A methionine lies on the surface of our target, with both its greasy side chain and its backbone within a binder's reach. The target is a 4Fe-4S ferredoxin from Methanomassiliicoccus, and we approach it with a helical minibinder of 75 residues.

Here is the target: MRQILVDLAKCKGCRQCEKACSNAHSATTTGDSKPVSRVKVLFTKSENGKKGSPYPMRCHQCEFPKCAEACMSGALIKTKDGIVIHEDDRCVGCWMCVMTCPYGAVFRDVERKVVVKCDTCLDDEIPACVAVCKFDAMKIEESK

And here is the starting binder: DEERWARLWERKMAHIYMVMELKRMGLSEKDLERLFAPLMEAHEALIQNELDEAEEALERHEALYEEVKRKVENQ

Predicted complex (target, then binder):
């Protein structure tokens, strides 16, 4: 079981993880759509003139994935390895999984009318967001 | 505010399911999109912990829901 962890205390909000993620998935589309990042850095509201704290939203690879339960077309599947994958060919663009994820980690690709979601970069040893992070705020964890 | 977040989240989820029930009853795709837009706004605000914005979006949804529900019931 493979998941990406975030140490919020180390994150500086540079958004390089977003850029690396969208670049890493640009070759997986079958259309001419722009790549959509599957991680998004938000900031808490600023107070007293201070910039808000960065908060990278990323998929938790849930034990009981609400996104897969909400999916009416079977596009979201939990594999034997514990990774929840999304298959664009099955997606009908209903957005139910987007609205049911409490971590905000399922995103709309409006141009292709499908959702995108982190797959932990299964074909790579190191996820793109982990590899690019200079502050060691993103790491991969594999449980046996 | 964690308790307020949870109440707004449940309020949003309840309306998502209520809209799906209207769809079963013959809600048009156009009206479905009208109803889901403010629910998506509420969801996005909740994810950003913007509770006032989430509640305002839910209020807009709920007013629209009552309008559309009457339309479906009068078919």
């Amino acid at each position: 079981m493979r998941q990406i962890l975030v140490d919020l205390a180390k994150c500086k909000g540079c958004r390089q993880c977003e850029k690396a993620c969208s670049n890493a998935h640009s070759a997986t589309t079958t259309g001419d759509s722009k790549p959509v990042s599957r991680v998004k850095v938000l900031f808490t509201k600023s107070e007293n003139g201070k910039k808000g704290s960065p908060y990278p939203m990323r998929c938790h690879q849930c034990e009981f994935p609400k996104c897969a339960e909400a999916c009416m077309s079977g596009a979201l599947i939990k594999t034997k390895d514990g990774i929840v994958i999304h298959e664009d060919d099955r997606c009908v663009g209903c957005w139910m999984c987007v609205m049911t994820c409490p971590y905000g980690a399922v995103f709309r690709d409006v141009e292709r009318k499908v959702v995108v979601k982190c797959d932990t970069c299964l074909d790579d040893e190191i996820p793109a967001c982990v590899a690019v992070c200079k502050f060691d705020a993103m790491k991969i964890e594999e449980s046996k | 505010d964690e308790e307020r977040w949870a109440r707004l989240w449940e309020r949003k989820m309840a309306h998502i399911y209520m809209v799906m029930e209207l769809k079963r009853m013959g809600l048009s795709e156009k009206d479905l999109e009208r109803l889901f837009a403010p629910l998506m706004e509420a969801h996005e605000a909740l994810i950003q912990n913007e509770l006032d914005e989430a509640e305002e979006a839910l209020e807009r949804h709920e007013a629209l829901y009552e309008e559309v529900k009457r339309k479906v019931e009068n078919q």

All the structures are predicted, and every verdict on binding is computed from them rather than measured.

That methionine is the target's Met99. In the starting model, the binder meets it with Lys12 and Ile16 from helix 1, and with Phe36, Met40 and His43 from helix 2. This design is our first running best, and each variant builds on whichever design holds that place.

## Variant 1: I16L

We begin on helix 1 with I16L, where Ile16 rests against the target's Met96 and Met99. Compared with the running best, the binder carrying I16L shows a large loss of predicted affinity. No reliable complex emerges. Leucine is as large and greasy as isoleucine, so the position of the branch probably matters.

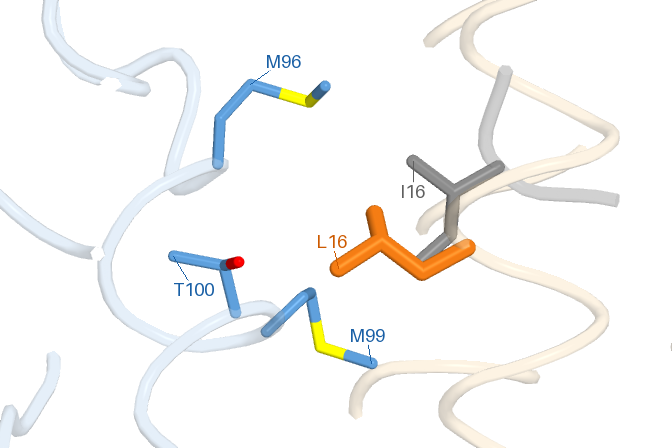
I16L, with the old side chain in gray, the new one in orange, and the target's Met96, Met99 and Thr100 in blue. Dashes in these pictures mark polar contacts in a single prediction; the text follows the consensus of the predictions, so the two can differ.

## Variant 2: K23M

Lys23, further along helix 1, has no steady partner on the target. It is K23M that we evaluate, and the result is a looser predicted binder than the running best. Its placement becomes uncertain, and the contacts do not explain why methionine costs something in this setting.

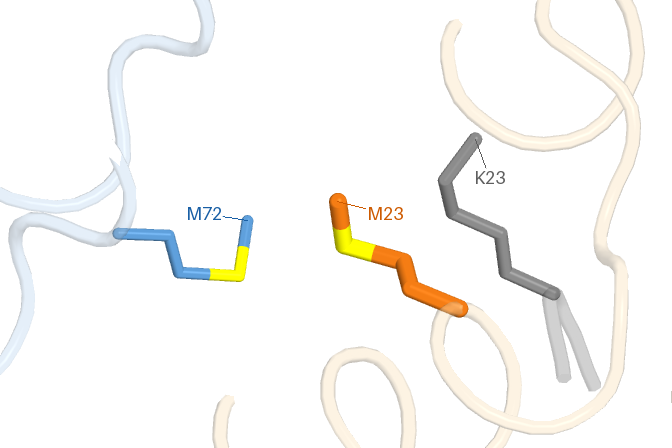
K23M beside the target's Met72.

## Variant 3: H43Y

H43Y replaces a helix 2 histidine that touches the target's Met99 and hydrogen-bonds to the backbone of Val98 and Met99. This variant is expected to bind far less tightly than the running best. It finds no convincing position, plausibly because the longer tyrosine cannot reproduce those hydrogen bonds.

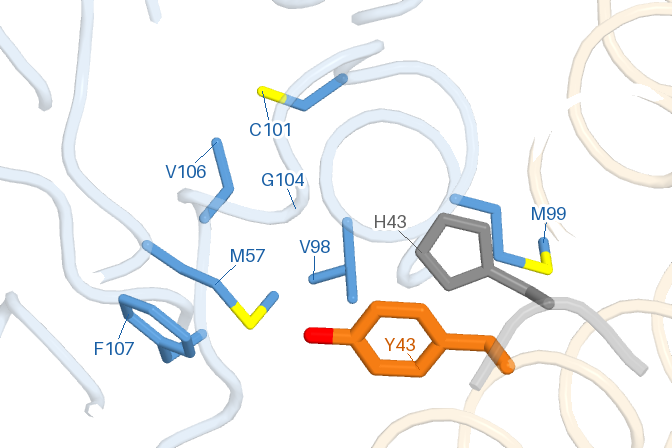
H43Y among target residues including Val98, Met99, Cys101 and Gly104.

## Variant 4: W9E+M18R

W9E+M18R alters helix 1 twice. Trp9 lies against the target's Thr100, Cys101 and Pro102, while Met18 makes no lasting contact. Against the running best, this binder shows a steep fall in computed affinity. The complex is no longer well defined. Trading a broad ring for a charge is a likely cause, though we cannot separate the two changes.

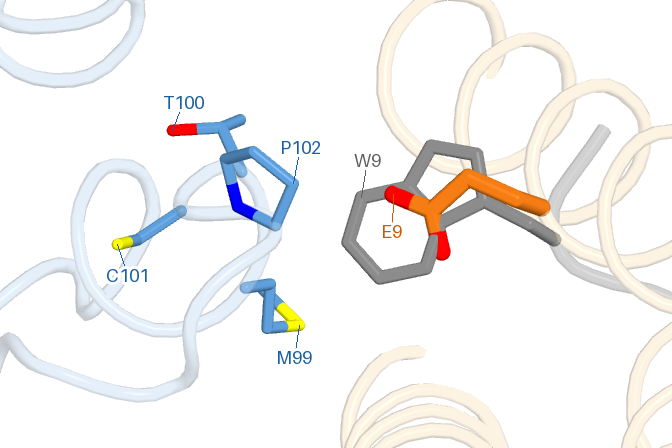
W9E near the target's Thr100, Cys101 and Pro102.

## Variant 5: M18R+F36L

Now we evaluate M18R+F36L. Met18 has no steady target contact, and Phe36, on helix 2, leans on the target's Met99. The result is a much tighter predicted binder than the running best, and both changes are carried forward.

Arg18 also lacks a partner, but Leu36 reaches the target's Met96 as well as Met99. The binder's Met20 gains the target's Ala70, and its Lys23 gains the target's Met72. Perhaps the smaller leucine lets the helices settle closer, although neither change is tested alone.

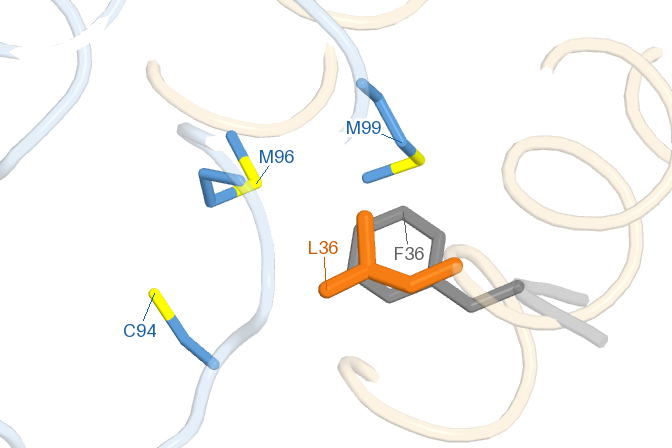
F36L with the target's Cys94, Met96 and Met99.

## Variant 6: L36V+H43I

L36V+H43I changes two helix 2 residues: Leu36, against the target's Met96 and Met99, and His43, bonded to the target's backbone at Val98 and Met99. This variant is predicted to bind far less tightly than the running best. We get no dependable arrangement. Isoleucine's side chain cannot form hydrogen bonds, which may account for the loss, and the valine's own effect is unknown.

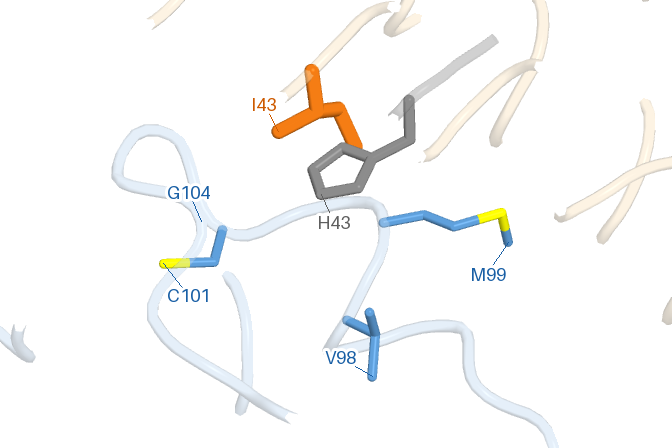
H43I beside the target's Val98, Met99, Cys101 and Gly104.

## Variant 7: W9M

W9M swaps out the helix 1 ring that covers the target's Thr100, Cys101 and Pro102. Relative to the running best, the binder carrying it shows a large drop in modelled affinity. Met9 only grazes the target's Pro102, though the binder's Ile16 picks up the target's Thr100. A flexible chain seems a poor substitute for a flat ring beside proline.

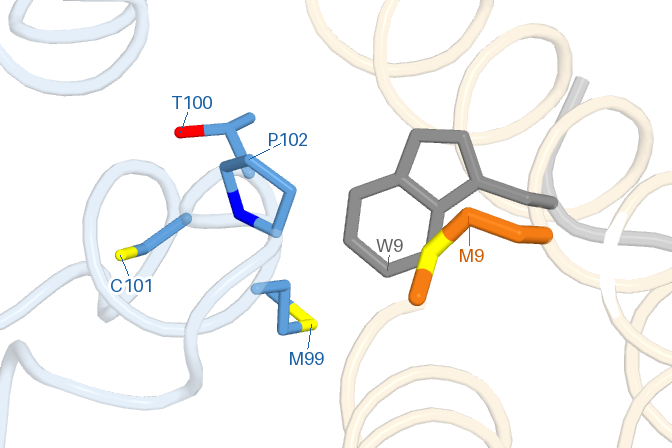
W9M next to the target's Thr100, Cys101 and Pro102.

## Variant 8: I47Y

Ile47, late in helix 2, sits against the target's Gly104. It is I47Y that we test, and the result is a much looser predicted binder than the running best.

Yet Tyr47 adds the target's Leu42 and Met57 and a hydrogen bond to the Gly104 backbone. The binder's Ile16 and Tyr17 also engage the target's Thr100 and Glu69, respectively. Meanwhile Trp9 loses the target's Thr100, and Met40 loses the target's Trp95. The bulky ring may shift the binder, but the contacts do not explain so large a loss.

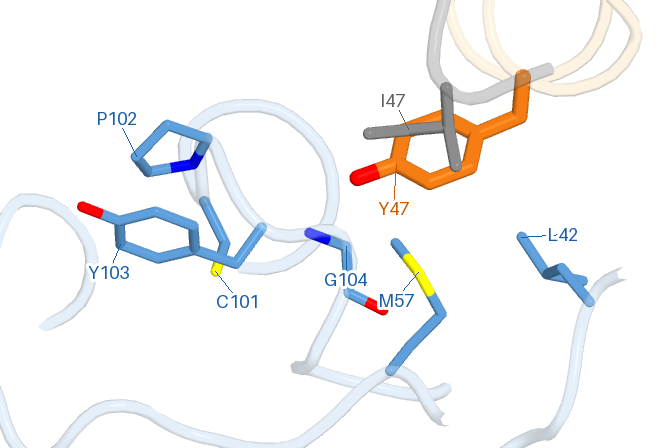
I47Y among target residues including Leu42, Met57 and Gly104.

## Variant 9: K12V

K12V replaces the helix 1 lysine that hydrogen-bonds to the backbone of the target's Met99. This variant is expected to bind less tightly than the running best. Val12 scarcely reaches that methionine, and the binder's His43 loses its own bond to it. Both Met40 and His43 stop packing against the target's Val98. New contacts from the binder's Met13, Ile16 and Tyr17 apparently cannot compensate, suggesting that lysine helps hold both helices in register.

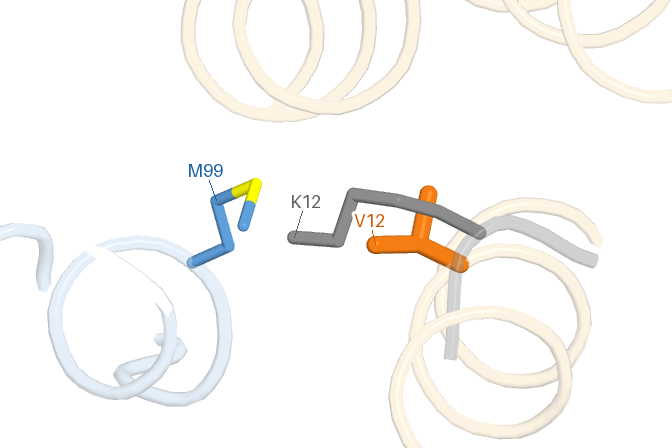
K12V beside the target's Met99.

## Variant 10: Y17N+H43I

Y17N+H43I involves both helices. Tyr17 brushes the target's Lys66 and Glu69, while His43 holds the target's backbone at Val98 and Met99. Compared with the running best, this binder shows a large loss of predicted affinity. No clear binding geometry remains. Losing histidine's hydrogen bonds is again a plausible cause, but Asn17 may contribute.

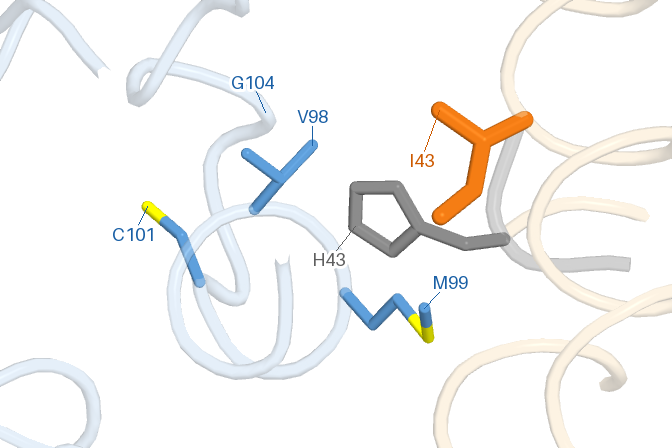
H43I with the target's Val98, Met99, Cys101 and Gly104.

## Variant 11: M13E+K23F

On helix 1, Met13 touches the target's Thr100 and Lys23 touches the target's Met72. We evaluate M13E+K23F, and obtain a far looser predicted binder than the running best. It cannot be placed reliably. Burying a glutamate could be costly, as could accommodating a rigid ring, and we cannot tell which matters.

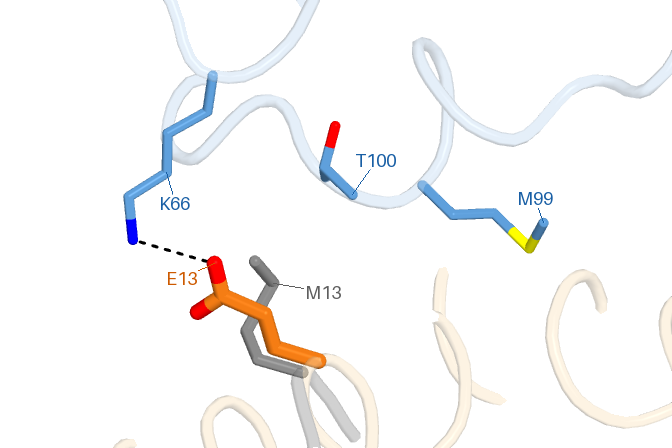
M13E near the target's Lys66, Met99 and Thr100.

## Variant 12: R24E+M40F

Next comes R24E+M40F. Arg24, on helix 1, skims the target's Met72, and Met40, on helix 2, nestles among the target's Trp95, Val98, Met99 and Arg108. This variant is predicted to bind less tightly than the running best.

Glu24 makes no steady contact, while Phe40 keeps methionine's partners. However, the binder's Met20, Lys23 and Leu36 lose the target's Ala70, Met72 and Met96, respectively. The ring may prop the helices away, or the charge reversal may disturb that end of the interface.

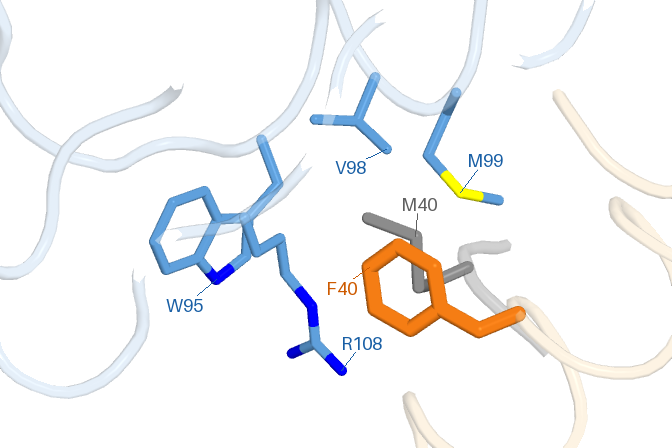
M40F among the target's Trp95, Val98, Met99 and Arg108.

## Variant 13: M40I

M40I changes that same methionine alone, amid the target's Trp95, Val98, Met99 and Arg108. Against the running best, the binder carrying it shows a loss of computed affinity. Ile40 misses the target's Val98 but keeps the rest, and the binder's Gln48 gains the target's Leu42. This hollow probably suits a longer, unbranched side chain.

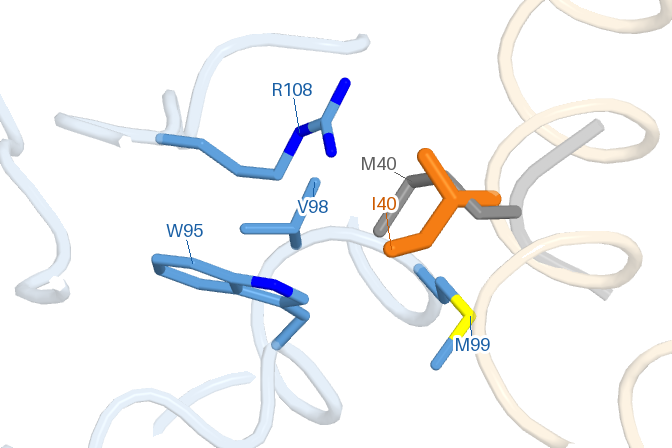
M40I with the target's Trp95, Val98, Met99 and Arg108.

## Variant 14: W9H

We return to Trp9, on helix 1 against the target's Thr100, Cys101 and Pro102. It is W9H that we test, and the result is a tighter predicted binder than the running best, so the change is carried forward.

His9 touches only the target's Pro102, where the binder's Trp5 now joins it. Met13 gains the target's Lys66, and Ile16 gains the target's Thr100. A compact ring may preserve the flat face that methionine lacks while letting its neighbours approach.

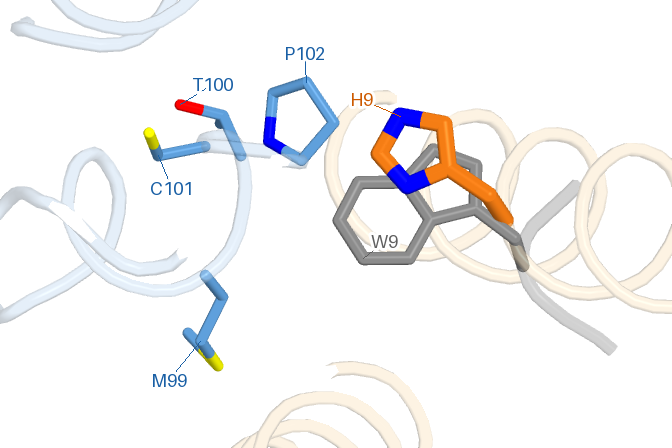
W9H beside the target's Thr100, Cys101 and Pro102.

## Variant 15: H9M+K23Q

H9M+K23Q alters two helix 1 contacts, His9 on the target's Pro102 and Lys23 on the target's Met72. This variant is expected to bind far less tightly than the running best. No trustworthy complex appears. That fits a preference for a ring at position 9, though glutamine's share is unresolved.

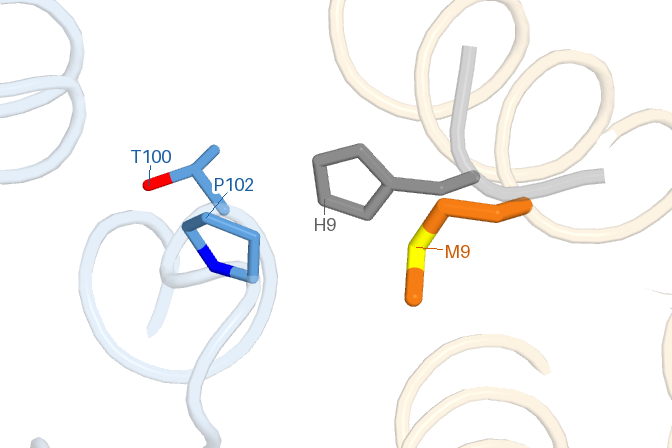
H9M near the target's Thr100 and Pro102.

## Variant 16: H43V

H43V replaces the helix 2 histidine that both touches and hydrogen-bonds to the target's Val98 and Met99. Relative to the running best, this binder shows a large loss of predicted affinity. It has no well-defined position. With both tyrosine and valine tested alone, we can infer that histidine's particular size and polar nitrogens suit this stretch of backbone.

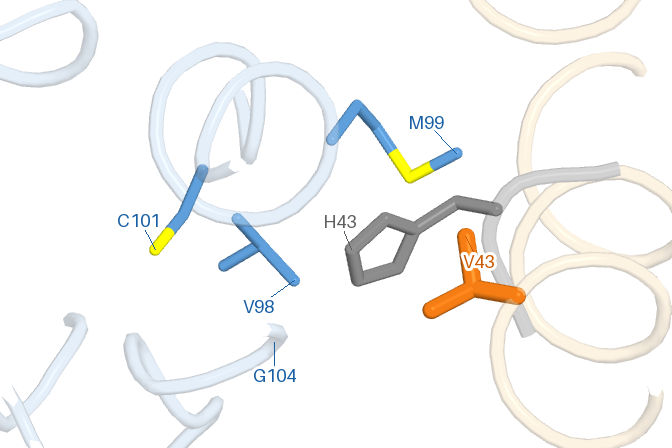
H43V beside the target's Val98, Met99, Cys101 and Gly104.

## Variant 17: K23M+L36V

Lys23, on helix 1, touches the target's Met72, and Leu36, on helix 2, touches the target's Met96 and Met99. We evaluate K23M+L36V, and obtain a tighter predicted binder than the running best. Both changes are kept.

Met23 spreads across the target's Met72, Cys94 and Met96, while Val36 meets the target's Trp95 and Met99. The binder's Glu29 forms a salt bridge with the target's Lys113, and its Leu39 reaches the target's Met99. Recall that K23M lowers predicted affinity in the starting design, which has Phe36. A smaller residue there may make room for methionine, although the backgrounds also differ elsewhere and neither change earns the credit alone.

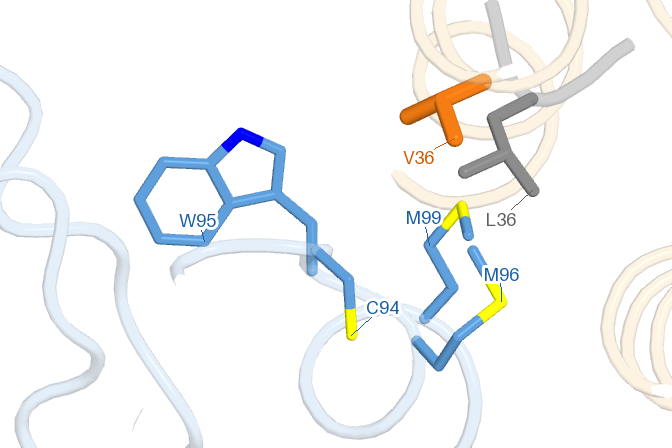
L36V with the target's Cys94, Trp95, Met96 and Met99.

## The design and the site

The overall best carries W9H+M18R+K23M+F36V. Its interface is confidently modelled, and it is predicted to bind far more tightly than the start.

Here is its sequence: DEERWARLHERKMAHIYRVMELMRMGLSEKDLERLVAPLMEAHEALIQNELDEAEEALERHEALYEEVKRKVENQ

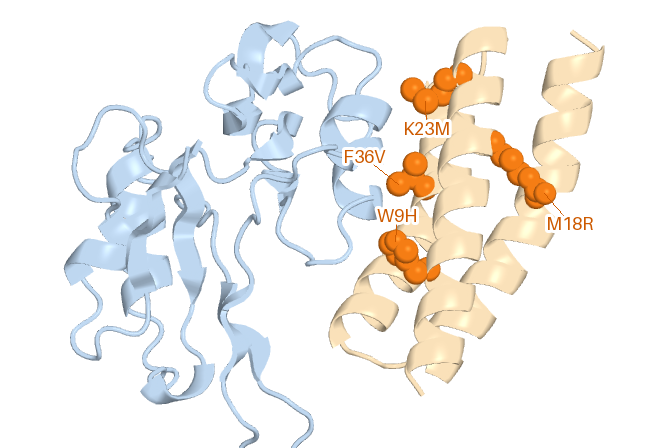
The whole final complex, with the target in pale blue, the binder in pale orange, and side chains that differ from the start as orange spheres.

So what does this target want? The predictions favor a binder that surrounds the target's Met96 and Met99 with nonpolar side chains, while Lys12 and His43 hydrogen-bond to the nearby target backbone. On the binder, they favor isoleucine at 16, flexible methionine at 40, and a ring at 9, preferably histidine. They also favor methionine at 23 when it comes with a small aliphatic residue at 36. At the rim, the binder's Glu29 and Glu44 pair with the target's Lys113 and Arg108, though no variant tests those salt bridges directly.

The predictions argue against replacing the binder's His43, shortening Lys12 to valine, putting methionine at 9, or enlarging Ile47 to tyrosine. Even leucine at 16 and isoleucine at 40 carry a predicted cost. On this surface, the models favor precise shape and backbone hydrogen bonds over simply adding contacts.